Changes to a minibinder against bacterial RidA

The target was the bacterial enamine deaminase RidA: MTTKQLITSGSKWEPLLGYSRAVVAGNTVYVSGTCGVEADGSVAPDMYGQARRALQIINDALAQAGAGMKDVVRTRIFVTDASKFDDIAKAHGEIFGEIRPATTIVEVSKLVDAAFMVEIEAVAVL

The starting design was an 84-residue minibinder: DNFEQFEGMTKPERIAFLLPLKKRMLKRTYENLAYSQKELAKAQNAGDAQSKDGKELQKLLRNDIATFKQVIARLKQQIYDLEN

Every structure described here, and every gain, loss or lack of change in binding, was computed rather than measured.

The first variant, Glu4Pro/Glu31Asp, improved predicted binding. In the binder's N-terminal loop, Glu4 had formed a salt bridge with target Lys4, whereas proline rested against target Leu6 and may have stiffened the loop. Position 31, in the first helix, only grazed target Lys70 either way. Both changes were carried forward as the baseline.

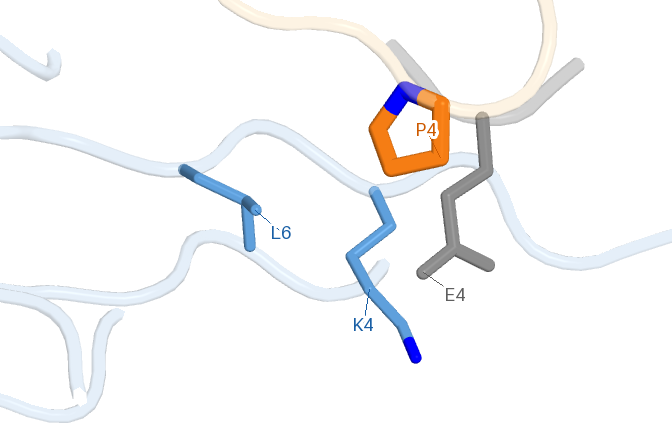
Glu4Pro beside target Lys4 and Leu6, with the old side chain gray, the new one orange and target residues blue. Each close-up shows one of several predicted models, with close polar atoms joined by dashes; some don't hold up in repeat predictions, and the text doesn't count them.

Pro4Ile/Arg74His greatly reduced predicted binding. Isoleucine lay against target Gln5 instead of Leu6, and the backbone hydrogen bond to Leu6 passed from binder Asn2 to Phe3, suggesting that the loop had slipped. In the second helix, histidine lost the arginine's hydrogen bond to target Gln64.

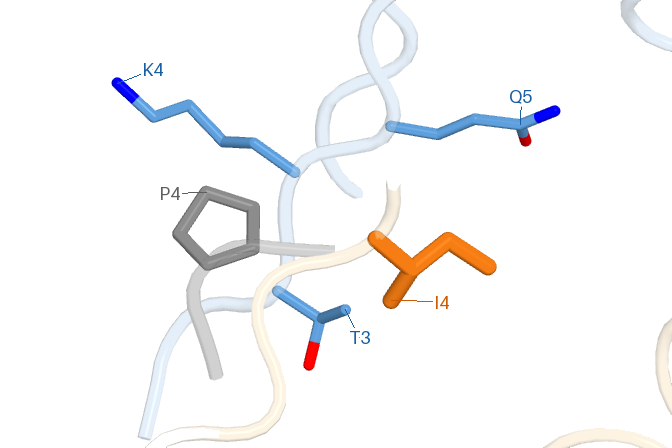
Pro4Ile near target Thr3, Lys4 and Gln5, with the old binder laid onto the new pose.

With Asn2His/Phe3His, predicted binding was reduced. Binder His2 kept the backbone bond and packing with target Leu6, while His3 still met target Gln5 and added a hydrogen bond to the backbone of target Lys4. These contacts did not explain the decline.

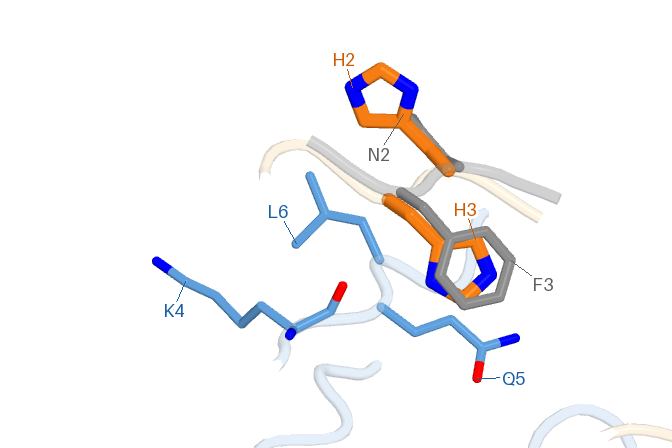
Asn2His/Phe3His alongside target Lys4, Gln5 and Leu6.

Phe3His/Asn32Trp reduced predicted binding sharply, and the binder could not be placed reliably. In its first helix, Asn32 had hydrogen-bonded to target Lys70 and the backbone of Ala67. A bulky tryptophan plausibly suited that polar site poorly, although the loop change may have contributed.

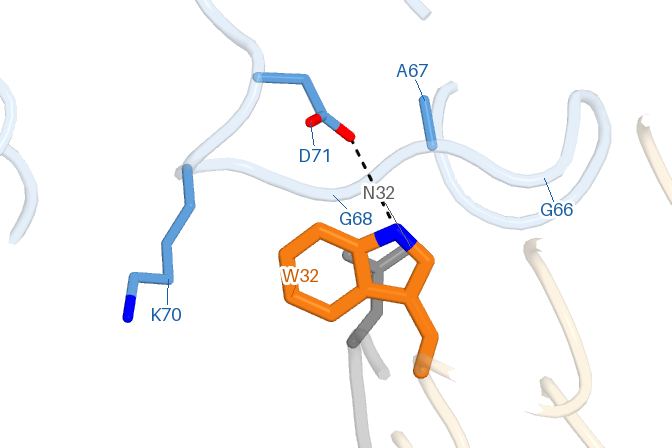
Asn32Trp with target Gly66, Ala67, Gly68, Lys70 and Asp71.

Gln5Gly/Gly47Asp reduced predicted binding. Binder Gln5 had hydrogen-bonded to the backbone of target Lys4. With glycine that bond disappeared, and binder Pro4 came away from target Leu6, perhaps because the loop was more flexible. Binder position 47, in another loop, made no lasting contact before or after.

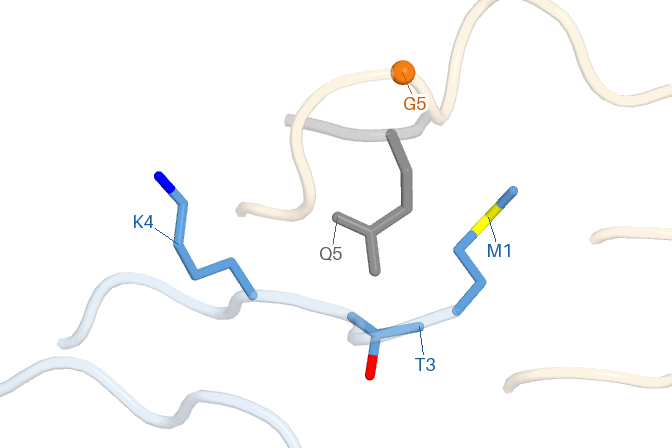
Gln5Gly near target Met1, Thr3 and Lys4.

For Asn2His/Phe17Thr, predicted binding was also reduced. Binder His2 again preserved the contacts with target Leu6. In the first helix, however, Phe17 had leaned on target Thr3, and the smaller threonine lost that contact. New contacts from binder Asp1 and Gln5 apparently did not compensate.

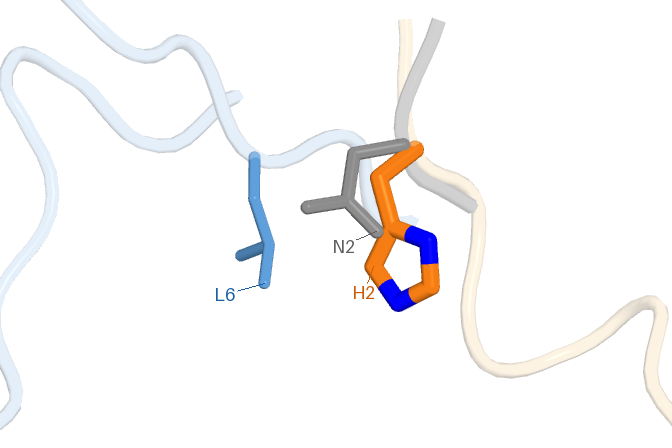
Asn2His beside target Leu6.

Phe3His/Asn63Gln brought a large reduction in predicted binding. In the binder's second helix, Gln63 kept the hydrogen bond to target Gln56 and added packing. The visible losses were in the loop, where His3 let go of target Gln5, and binder Asn2 and Pro4 both parted from target Leu6.

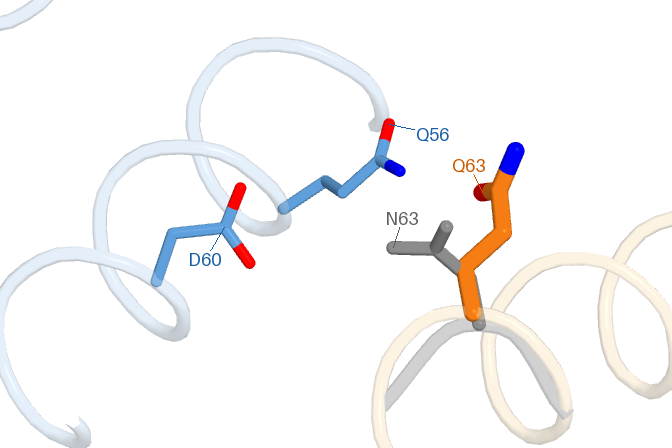
Asn63Gln with target Gln56 and Asp60.

Combining Asn2His/Gln5Gly reduced predicted binding. Binder position 2 held on to target Leu6, but glycine again gave up the bond to the backbone of target Lys4. That repetition suggested a useful role for the glutamine side chain, without isolating it.

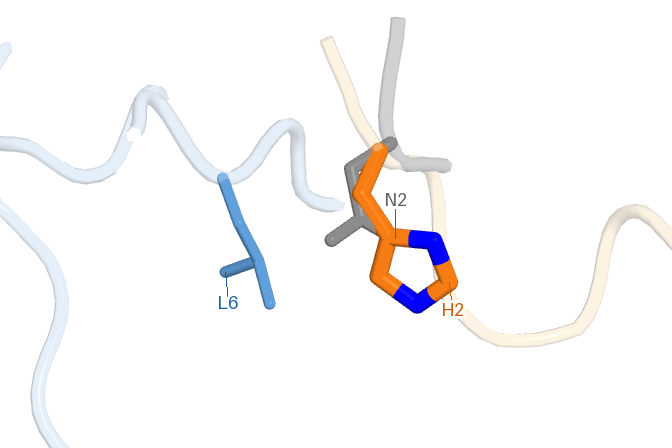
Asn2His next to target Leu6.

Phe17Leu/Asp31Tyr strongly reduced predicted binding and yielded no trustworthy arrangement of the complex. Both changes lay in the first helix, one removing the ring that met target Thr3, the other replacing a small acid near target Lys70 with a large ring. Their effects could not be separated.

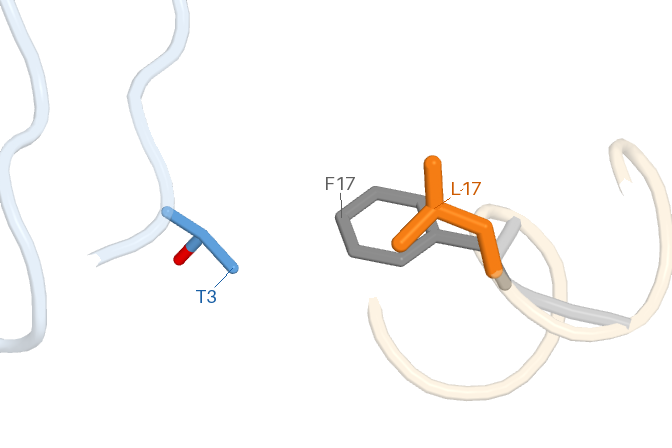
Phe17Leu near target Thr3, with the variant laid onto the earlier design's pose.

With Gln5Asp/Asp31Glu, predicted binding was again greatly reduced, and the binder's placement was uncertain. Glu31 merely restored the starting residue, so suspicion fell more on binder Asp5. Shorter and negatively charged, it may have been unable to reproduce glutamine's bond to the backbone of target Lys4.

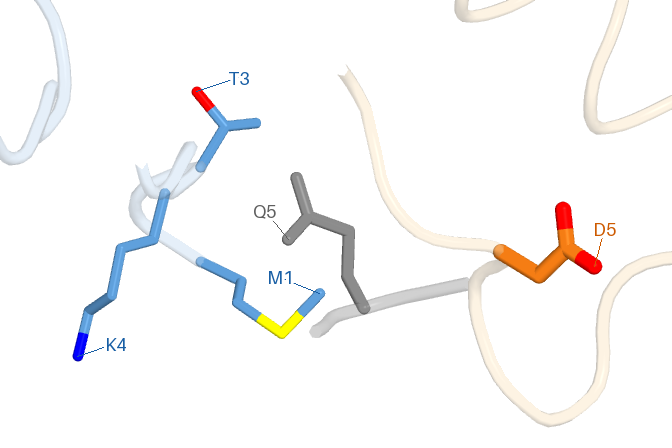
Gln5Asp near target Met1, Thr3 and Lys4, with the variant superimposed on the earlier design's pose.

Glu56Gln/Leu57Lys, in the second helix, reduced predicted binding. Neutral glutamine lost the salt bridge to target Arg52, and lysine only brushed target Glu94, much as leucine had. The salt bridge from binder Lys42 to target Glu98 also vanished, along with packing by binder Met25 and Leu60, so the cost may have been spread across the interface.

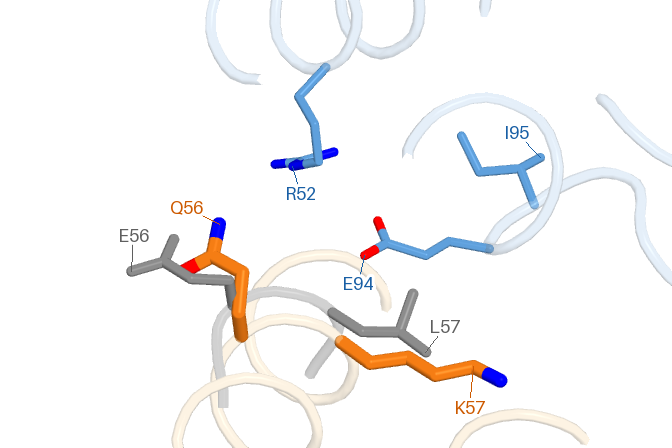
Glu56Gln/Leu57Lys with target Arg52, Glu94 and Ile95.

Pro4His/Asn63Asp reduced predicted binding substantially. Histidine made only glancing contact with target Lys4 and Leu6, binder Asn2 lost its backbone bond, and binder Leu60 left target Ile95. Binder Asp63 still hydrogen-bonded to target Gln56, though its charge may have been unwelcome near target Asp60.

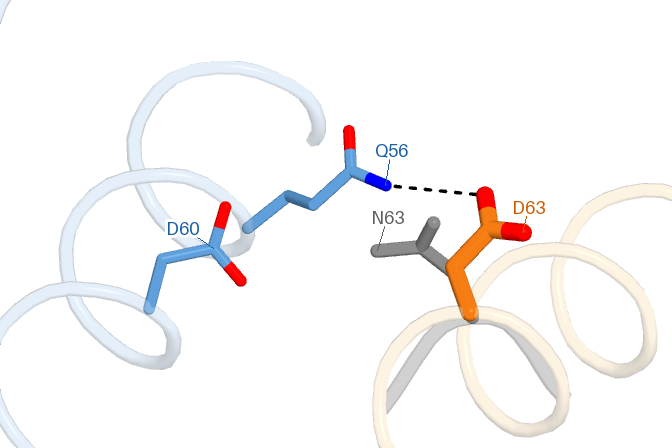
Asn63Asp beside target Gln56 and Asp60.

After Leu57Tyr/Phe68Ile, predicted binding was reduced. Tyrosine, despite its size, scarcely reached target Glu94. Farther along the second helix, isoleucine lost the contact that Phe68 had made with target Ala63, suggesting that the ring's reach mattered. Binder Met25 also separated from target Gly66.

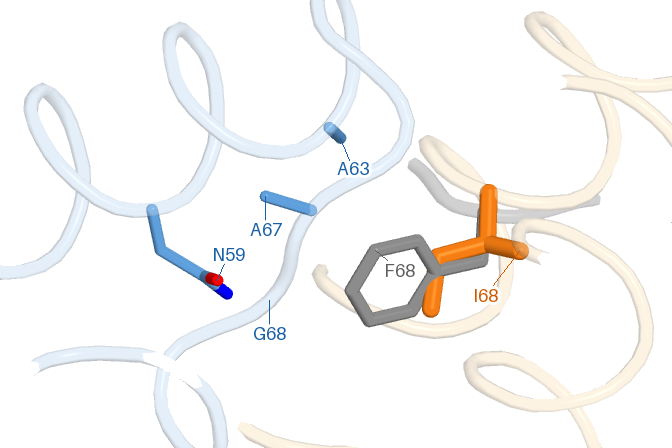
Phe68Ile with target Asn59, Ala63, Ala67 and Gly68.

Asn2Asp/Glu56Pro left predicted binding essentially unchanged, and the baseline stayed in place. Binder Asp2 retained both the backbone bond and the packing with target Leu6. Binder Pro56 exchanged the salt bridge to target Arg52 for packing and a backbone hydrogen bond with the same residue, which may have offset the lost charge pairing.

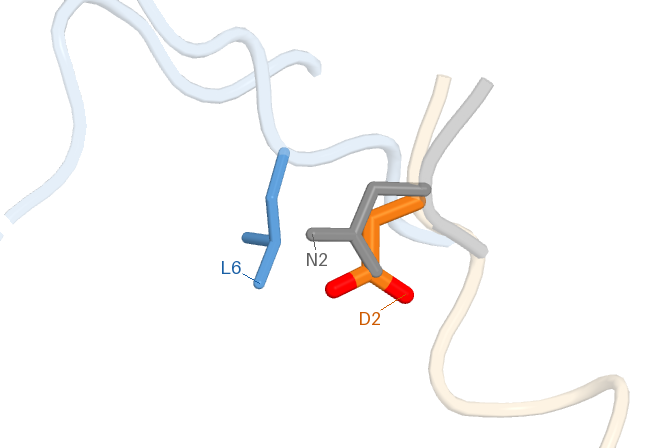
Asn2Asp beside target Leu6.

Asn2Gly/Asp64Phe greatly improved predicted binding. Binder Gly2 kept the backbone bond to target Leu6, which needed no side chain. In the second helix, Asp64 had hydrogen-bonded to and rested on target Asn59. Phenylalanine instead lay against target Gln56, Asn59, Met69 and Ile95, while binder Leu60 and Phe68 gained packing nearby. Replacing a charge with a ring that reached hydrophobic side chains was the likelier explanation, although neither change was tested alone. Both entered the new baseline.

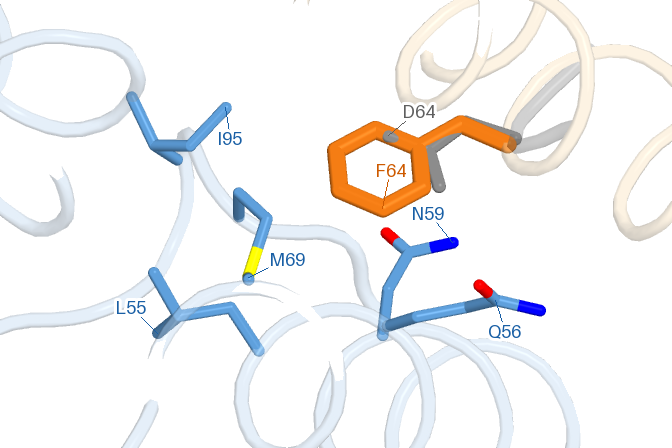
Asp64Phe among target Leu55, Gln56, Asn59, Met69 and Ile95.

Against that baseline, Gln5Asp/Leu60Tyr reduced predicted binding. In the second helix, tyrosine kept leucine's contact with target Ile95 and traded target Gln56 for packing and a hydrogen bond at Arg52. Binder Asp5 lost the bond to target Lys4, Pro4 shifted from target Leu6 to Thr3, and binder Phe17 lost its hold on Thr3. The disturbed loop may have outweighed anything tyrosine offered.

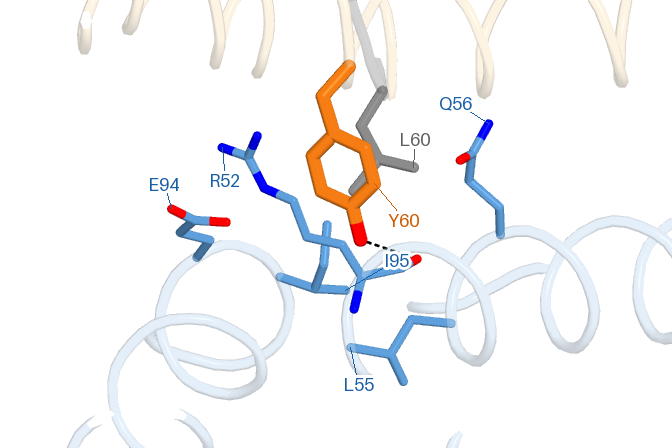
Leu60Tyr with target Arg52, Leu55, Gln56, Glu94 and Ile95.

The best design overall carried Asn2Gly/Glu4Pro/Glu31Asp/Asp64Phe. Its interface was modelled with confidence, and its predicted binding was greatly improved over the start.

Its sequence was: DGFPQFEGMTKPERIAFLLPLKKRMLKRTYDNLAYSQKELAKAQNAGDAQSKDGKELQKLLRNFIATFKQVIARLKQQIYDLEN

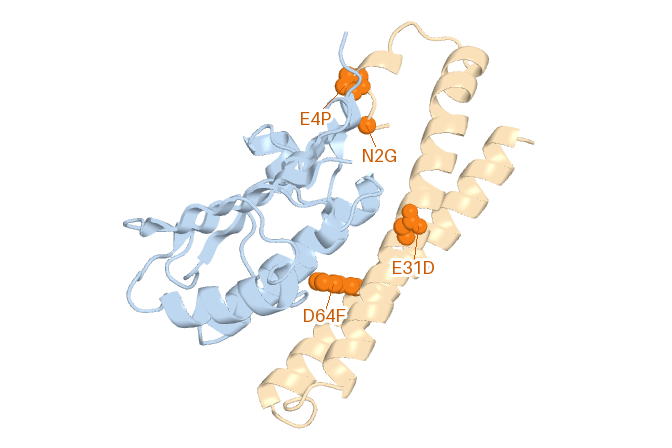
The whole final complex, with the target pale blue, the binder pale orange and side chains that differ from the start as orange spheres.

The predictions favored a binder whose N-terminal loop followed the target strand from Lys4 to Leu6. That meant a backbone hydrogen bond from binder position 2, where glycine sufficed, nonpolar packing from Phe3 and Pro4, and a hydrogen-bonding glutamine at position 5. On the second helix, they favored aromatic rings at 64 and 68 with leucine at 60, together covering target Gln56, Asn59, Ala63, Met69 and Ile95.

Around these, the favored design kept binder Phe17 against target Thr3, hydrogen bonds from binder Asn32, Asn63 and Arg74, and salt bridges from binder Lys42 and Asp53 to target Glu98 and Lys90, respectively. The predictions disfavored variants with histidine at binder positions 2 to 4, glycine or aspartate at 5, smaller side chains at 17 or 68, or bulky rings at 31 or 32. Because every change came paired with another, each of these preferences remained an inference.